# An antibody Fv against a head decoration protein

The target was a head decoration protein from Pseudomonadaceae, possibly a single domain of it: MSIVNEPTDDWITGSHPYNTALGTLASGTNVAARVPLGQVSATGKFVPWDPAAEDGSQVAVRLSLYPVEAGAGDAEAQMITGGSFNPDLVAWPAGTTSAQKLAAFAGTPIVLQKPV

The starting binder was an antibody Fv: VH: EVKLVESEGGLVQPGSSMKFSCTASGFKFSKYLMAWVRQVPGKGLEWVANIAFDGSETDYLDSLKSRFIISRDNAKNILYLQMSSLKSEDTATYYCARAQYTTGIKYWGQGTTLTVSS VL: DIVMTQSQKFMSTSVGDRVSVTCKASQNIGYYLAWYQQKPGQSPKALIYSASLRYSGVPDRFTGSGSGTDFTLTINNVQSEDLAYFCQQLYTNKYTFGGGTKLEIK

Modelled complex:
Amino acid sequence: MSIVNEPTDDWITGSHPYNTALGTLASGTNVAARVPLGQVSATGKFVPWDPAAEDGSQVAVRLSLYPVEAGAGDAEAQMITGGSFNPDLVAWPAGTTSAQKLAAFAGTPIVLQKPV
Amino acid sequence: EVKLVESEGGLVQPGSSMKFSCTASGFKFSKYLMAWVRQVPGKGLEWVANIAFDGSETDYLDSLKSRFIISRDNAKNILYLQMSSLKSEDTATYYCARAQYTTGIKYWGQGTTLTVSS
Amino acid sequence: DIVMTQSQKFMSTSVGDRVSVTCKASQNIGYYLAWYQQKPGQSPKALIYSASLRYSGVPDRFTGSGSGTDFTLTINNVQSEDLAYFCQQLYTNKYTFGGGTKLEIK
């Protein structure tokens, strides 16, 4: 799959380039771009952030950079590890509260702030 | 085993009020978004309302917002739907549902029927 | 609000056929779509999440596809009990459903 990064939309809200790293999206998942990702402690693989999980993926640690389909098996993908982004454009799981969104990336290099 | 059990339905007159409860077991109720979904006889599924895991945020079908109140008691593991000013078009089977943040509604109650007749 | 449209309310088919049920979202919802089956007198049963992923225990004759705005549930080897199918968006907290598609067997 090809992804076009667009450097001048309302998504990036800081002056620094964002950071990425390769990670494994676990089999049995599909993600769109800008989806919060958690990491499963037992495997080190990434899945969509699930605040109700108990396997480590209840902690948001990355954002997806582009759509990735891992339905049939694990998929390697570049994922956002740091930078400043507009929280209104994150693809939050439906049902998350405002408080959950504000705290989601606390302690990570990902900062959520609206454009000035 | 996840179980969702709705309270008994009923027959009421237009303008009346009714409250459904749904007792949840087999999971950590206070961690999950909960929902009500209804189905008019012979018609499709209609989402009614959602409530956040801690009760702090709710969302409603716009046409129902002024008459329906979703609430939850996390100490008792009970979801509620308070319905007021009932109309004949509110006649439906009401389902209690455990919503999942990313995967939808795997767990449904058996449904409880409200009949509003003149 | 996101409107989910299933343009065919009824589809005639026969046991053993392959049918495709379509669902269109009024805006891009990514992969945040689920499919449900409902038999008469029963609660809905979840079939597909994330547009194309089967829930555990769902037969592989059910195949979901699509992303963004256009989604398809393909049902191979239609059974005599396959009756109604609904899509649902999970992109917003308002979990709206499509109007449903009922299969009419024979």
């Amino acid at each position: 799959m090809s992804i076009v990064n667009e450097p001048t939309d309302d998504w990036i809200t800081g002056s620094h380039p964002y950071n990425t790293a390769l990670g494994t999206l676990a089999s049995g998942t599909n993600v769109a771009a800008r989806v919060p990702l958690g990491q499963v402690s037992a495997t080190g693989k990434f899945v969509p952030w699930d605040p109700a999980a108990e396997d480590g993926s209840q902690v948001a640690v990355r954002l997806s950079l582009y759509p990735v389909e891992a339905g049939a098996g694990d998929a390697e993908a570049q994922m956002i590890t740091g930078g400043s982004f507009n929280p209104d454009l994150v693809a939050w799981p439906a049902g998350t509260t405002s408080a959950q969104k504000l705290a989601a990336f606390a302690g990570t290099p990902i900062v959520l702030q609206k454009p000035v | 085993e996840v179980k969702l059990v709705e309270s008994e339905g009923g027959l009421v007159q237009p303008g009346s009020s009714m409250k459904f409860s749904c007792t949840a077991s087999g999971f950590k109720f206070s961690k999950y978004l909960m929902a009500w979904v209804r189905q008019v006889p012979g018609k499709g599924l209609e989402w009614v309302a959602n409530i956040a895991f801690d009760g702090s945020e709710t969302d409603y079908l716009d046409s129902l917002k002024s008459r329906f109140i979703i609430s939850r008691d996390n100490a008792k593991n009970i979801l509620y739907l308070q319905m007021s000013s009932l109309k004949s078009e509110d006649t439906a089977t009401y389902y209690c549902a455990r919503a999942q943040y990313t995967t939808g509604i795997k767990y449904w109650g058996q449904g409880t029927t409200l009949t509003v007749s003149s | 609000d996101i409107v989910m449209t299933q343009s065919q309310k009824f589809m005639s088919t026969s046991v053993g056929d392959r049918v495709s049920v379509t669902c269109k979202a009024s805006q891009n919802i990514g992969y945040y779509l689920a499919w449900y089956q409902q038999k008469p007198g029963q609660s809905p049963k979840a079939l597909i999440y994330s547009a194309s992923l089967r829930y555990s225990g769902v037969p592989d004759r059910f195949t979901g596809s699509g992303s963004g705005t256009d989604f398809t549930l393909t049902i191979n080897n239609v059974q005599s009990e396959d009756l109604a199918y609904f899509c649902q968006q999970l992109y917003t907290n308002k979990y709206t459903f499509g109007g449903g598609t009922k299969l009419e067997i024979k």

Numbering runs sequentially along each chain and follows no antibody scheme. Every structure and outcome here reflects how a computation saw the interface, and none was measured at the bench.

The site consisted mostly of target loops. The heavy chain faced target P48 to E54 and P93 to Q100, the latter stretch ending in a helix. The light chain covered target G28 to A32, E69 and G71, and reached across to A94 and G95. Each mutant was made from, and compared with, the best design at that point, called the parent sequence.

## The bases of CDR-H3 and CDR-L3

The first mutant combined heavy-chain A99Q with light-chain L90Y, and its predicted binding was stronger. Heavy-chain position 99 had no persistent contact with the target before or after, and light-chain position 90 only grazed target A94 in both forms.

The contacts shifted elsewhere. Heavy-chain T102 left target P93 for P48 and D50, while light-chain Y32 and Y95 lost their hydrogen bonds to the backbone of target A91 and A94, respectively. The larger side chains may have repositioned the loops, but neither substitution could be credited alone. Both were carried forward.

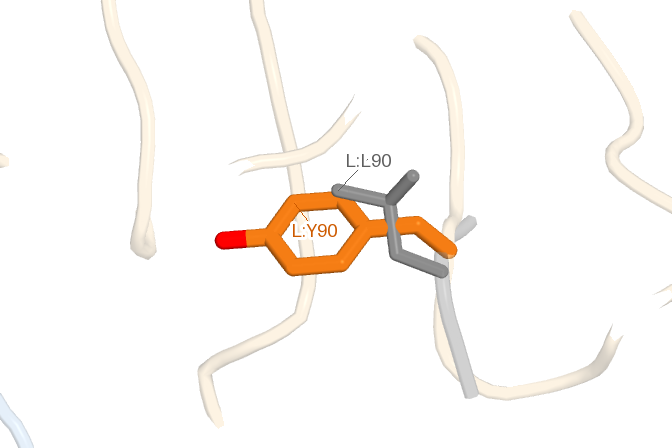
Light-chain L90Y, with the old side chain in gray and the new in orange; target residues, blue in these close-ups, are too distant to appear here. In every panel, a dashed line is a polar contact in that particular model; the text counts only contacts that most of the models share.

## CDR-H2 and the start of the target helix

Heavy-chain D54N was expected to reduce affinity sharply. The aspartate had only brushed target T97, yet with asparagine the Fv could no longer be placed reliably on the target. So slight a contact did not explain the result, though the negative charge may have helped to organize the loop.

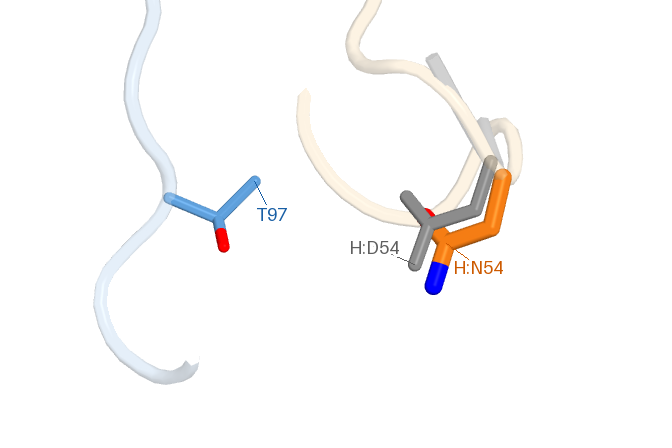
Heavy-chain D54N, superimposed on the parent's pose, beside target T97.

With heavy-chain E57L, predicted binding was far weaker. The glutamate had rested against target T97 and hydrogen-bonded to both the backbone and side chain of target S98, whereas the mutant gave no convincing complex. A carboxylate suits the exposed amides at the start of a helix, and a leucine side chain cannot accept hydrogen bonds, which probably accounted for the loss.

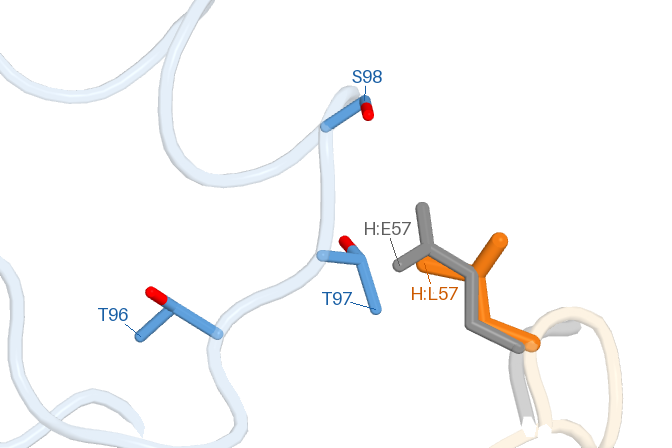
Heavy-chain E57L, laid onto the parent's pose, with target T96, T97 and S98.

## CDR-H3 between the target loops

Heavy-chain Y101Q made predicted binding much weaker. The tyrosine had bridged separate stretches of the target, lying against P51 and A52 in one and P93, G95 and T96 in the other. With glutamine, the binding orientation became uncertain. Proline rings and exposed backbone pack well against a flat aromatic face, which a flexible amide presumably could not replace.

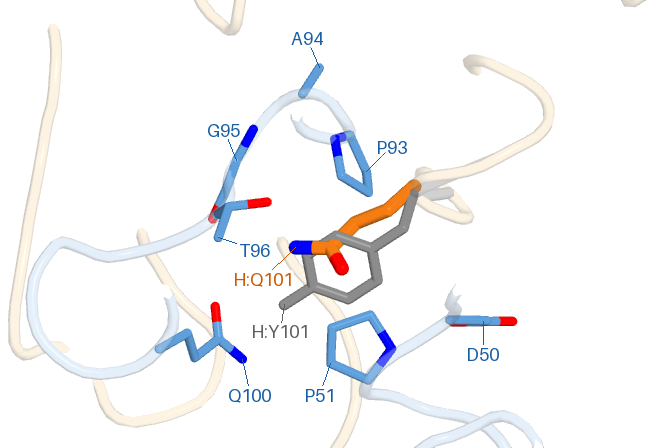
Heavy-chain Y101Q among target residues including D50, P51, P93, G95 and T96.

Tryptophan at the same position, heavy-chain Y101W, was expected to reduce affinity greatly. It kept an aromatic surface where the tyrosine had met target P51 and P93, but no dependable arrangement of the complex emerged. Aromatic character alone therefore seemed insufficient, and the size, shape or hydroxyl of tyrosine probably mattered too.

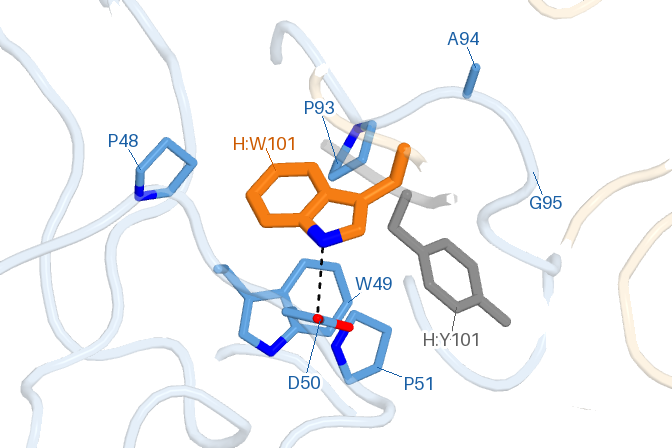
Heavy-chain Y101W with target P48 to P51 and P93 to G95.

## CDR-L3 and CDR-L2

Light-chain N93I, in CDR-L3, gave far weaker predicted binding. The asparagine had hydrogen-bonded to the backbone of target G95. Isoleucine still lay against that glycine but could not make the bond, and heavy-chain Y101 lost its contact with target T96. This piece of target backbone apparently called for a polar partner.

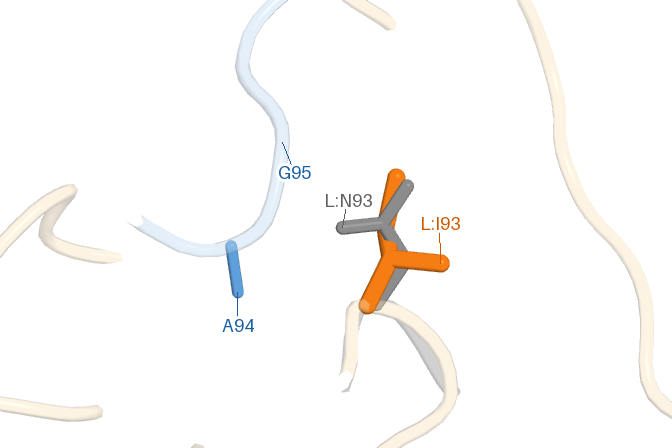
Light-chain N93I beside target A94 and G95.

Next door, light-chain T92P was expected to reduce affinity by a wide margin. The threonine's glancing contact with target A94 disappeared, as did the hydrogen bond from light-chain N93 to target G95. Proline restricts the backbone and may have turned its neighbor away, costing the same bond that the previous mutant had lost.

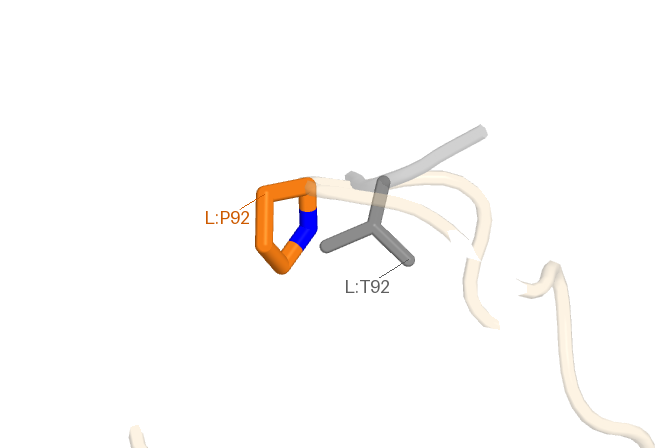
Light-chain T92P, with the parent binder laid onto the mutant's pose and no target residue near enough to draw.

For light-chain S50D, in CDR-L2, predicted binding was much weaker. The serine had hydrogen-bonded through its own backbone to target N30, and the mutant had no well-defined placement. Aspartate could in principle keep a backbone bond, so the likelier problem was added charge or bulk where light-chain Y31, S52 and L53 also gathered around target N30.

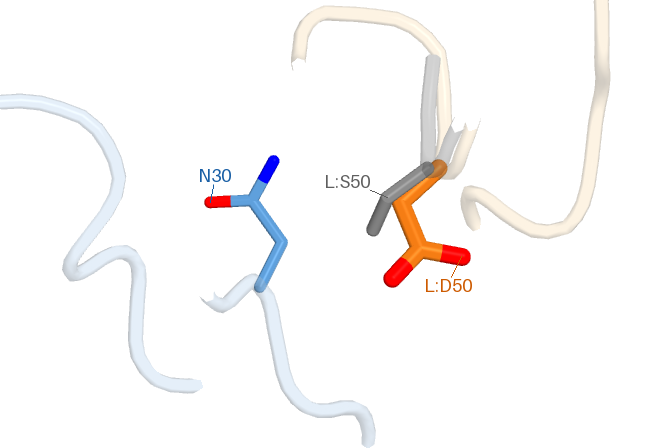
Light-chain S50D, superimposed on the parent's pose, next to target N30.

## The heavy-chain loops and the CDR-L1 rim

The double mutant heavy-chain S56I/Y101R was expected to reduce affinity severely. In the parent sequence, heavy-chain S56 of CDR-H2 had only skimmed target T97, while heavy-chain Y101 lay between the target loops. The mutant could not be positioned with confidence. Loss of the tyrosine was the likelier cause, given the earlier substitutions there, but the effect of the isoleucine was not separated out.

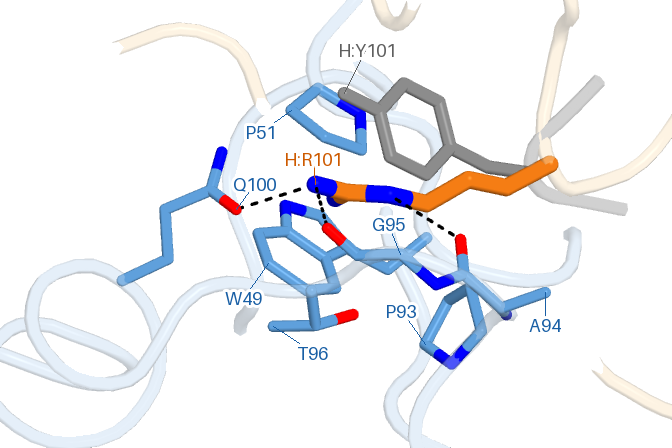
Heavy-chain Y101R among target residues including W49, P51, P93, G95 and Q100.

Heavy-chain T102N, in CDR-H3, was expected to enhance affinity. The threonine had leaned on target P48 and D50. Asparagine kept the contact with target P48, exchanged D50 for P93 and added a hydrogen bond to the backbone of W49. Its amide reaches farther than a threonine hydroxyl, which plausibly let it satisfy that backbone while touching both loops. The substitution joined the parent sequence.

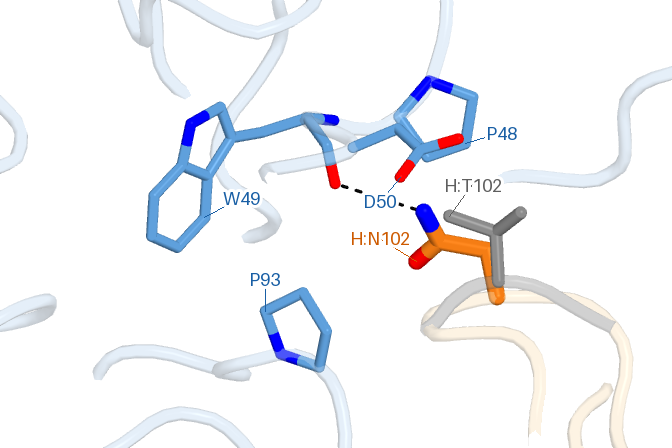
Heavy-chain T102N with target P48, W49, D50 and P93.

Light-chain G30K, in CDR-L1, left predicted binding far weaker. The glycine had made no lasting contact with the target, and the mutant's orientation was uncertain, so contacts offered no explanation. The loop may have needed glycine's flexibility or small size to present the adjacent light-chain Y31.

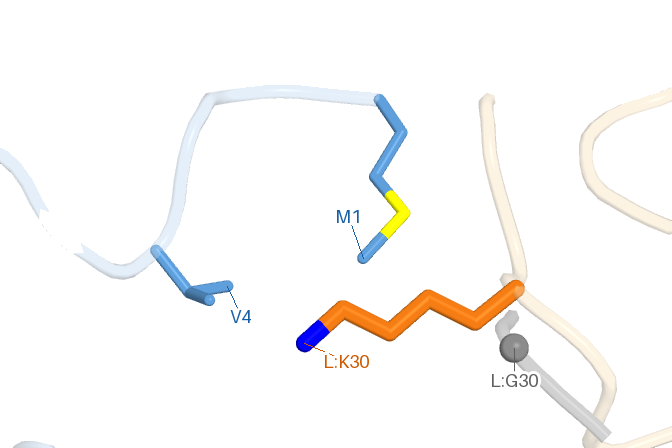
Light-chain G30K, laid onto the parent's pose, with target M1 and V4.

Back in CDR-H3, heavy-chain N102G gave weaker predicted binding. Removing the side chain cost the contact with target P48 and the hydrogen bond to target W49, leaving only a faint touch on target P93. This supported the idea that the asparagine side chain itself was useful, and the parent sequence kept it.

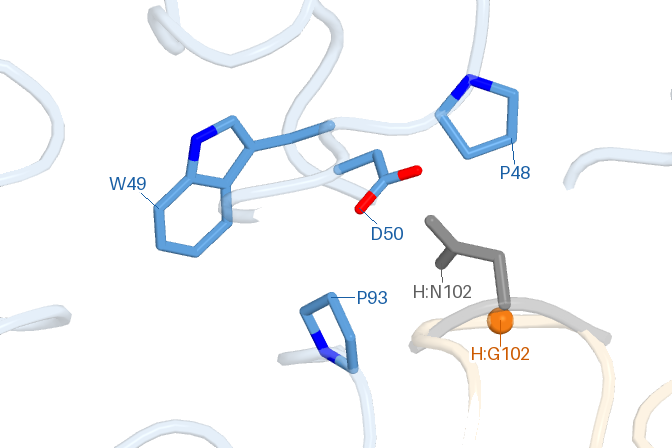
Heavy-chain N102G with target P48, W49, D50 and P93.

## The loops around target A94 and G95

With heavy-chain L33P, in CDR-H1, predicted binding was stronger. Leucine and proline both sat against target G95, so the contacts did not account for the gain. Proline may have stiffened the loop in a suitable shape, or fitted more neatly against a residue with no side chain. It was carried forward.

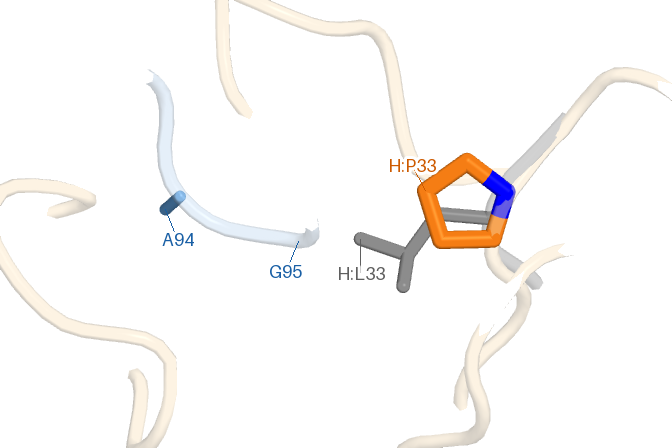
Heavy-chain L33P beside target A94 and G95.

Heavy-chain Y101T, in CDR-H3, was expected to reduce affinity steeply. Threonine touched target D50 and P93 but gave up the tyrosine's contacts with target P51, A52, G95 and T96. Heavy-chain N102 also lost its packing against target P93, and light-chain L53 against target N30. Since smaller, larger and charged replacements had all fared poorly, this site probably depended on the particular fit of tyrosine.

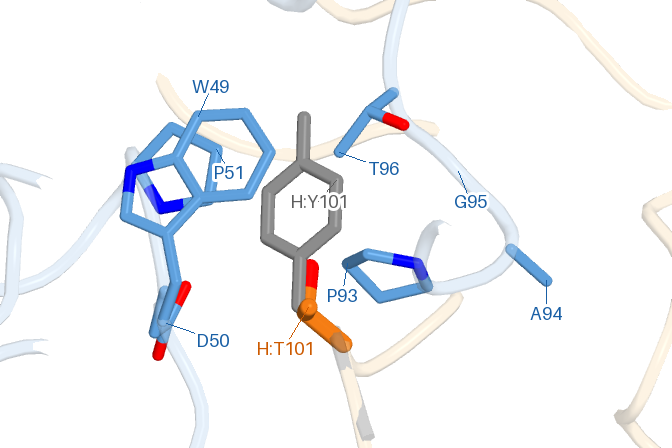
Heavy-chain Y101T with target W49 to P51 and P93 to T96.

Light-chain Y90F, in CDR-L3, left predicted binding essentially unchanged. Either ring made only marginal contact with target A94, although the mutant lost a hydrogen bond from light-chain S50 to the backbone of target N30. The tyrosine hydroxyl seemed to matter little here, and the parent sequence was retained.

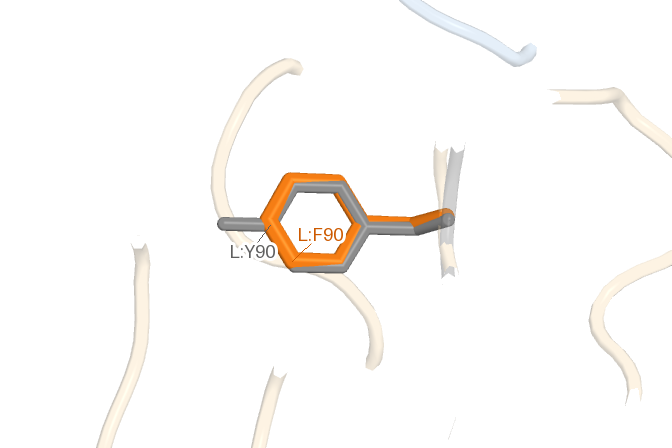
Light-chain Y90F, with no target residue close enough to be shown.

## The whole interface

The best design carried heavy-chain L33P/A99Q/T102N and light-chain L90Y. Its predicted binding was far stronger than that of the starting Fv, and its interface was modelled with confidence.

Its sequence was: VH: EVKLVESEGGLVQPGSSMKFSCTASGFKFSKYPMAWVRQVPGKGLEWVANIAFDGSETDYLDSLKSRFIISRDNAKNILYLQMSSLKSEDTATYYCARQQYNTGIKYWGQGTTLTVSS VL: DIVMTQSQKFMSTSVGDRVSVTCKASQNIGYYLAWYQQKPGQSPKALIYSASLRYSGVPDRFTGSGSGTDFTLTINNVQSEDLAYFCQQYYTNKYTFGGGTKLEIK

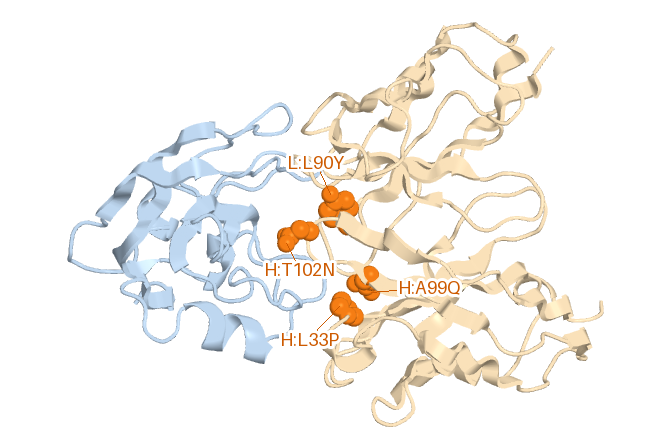
The final complex, with the target in pale blue, the Fv in pale orange and the side chains that differ from the start as orange spheres.

Against this target, the predictions favored close packing on prolines and glycine, together with polar partners for exposed backbone. At the center they preferred tyrosine at heavy-chain 101, spanning target P51 and P93, and asparagine at heavy-chain 102, bonded to the backbone of target W49. On either side, they favored glutamate at heavy-chain 57 for target S98, asparagine at light-chain 93 for target G95, and a small, neutral serine at light-chain 50 beside target N30. Heavy-chain K28 and K31 formed salt bridges with target E54, and light-chain Y31 and L53 covered the target N30 loop, though none of these was varied.

The predictions also favored proline at heavy-chain 33, and glutamine at heavy-chain 99 in combination with an aromatic ring at light-chain 90, perhaps through effects on loop shape. They argued against replacing the central tyrosine, trading hydrogen-bonding side chains for aliphatic ones, or putting an acid at light-chain 50. Sparse contact did not make a position safe to change: heavy-chain D54N, light-chain G30K and light-chain T92P each altered a residue with little or no hold on the target, and each was expected to reduce affinity greatly.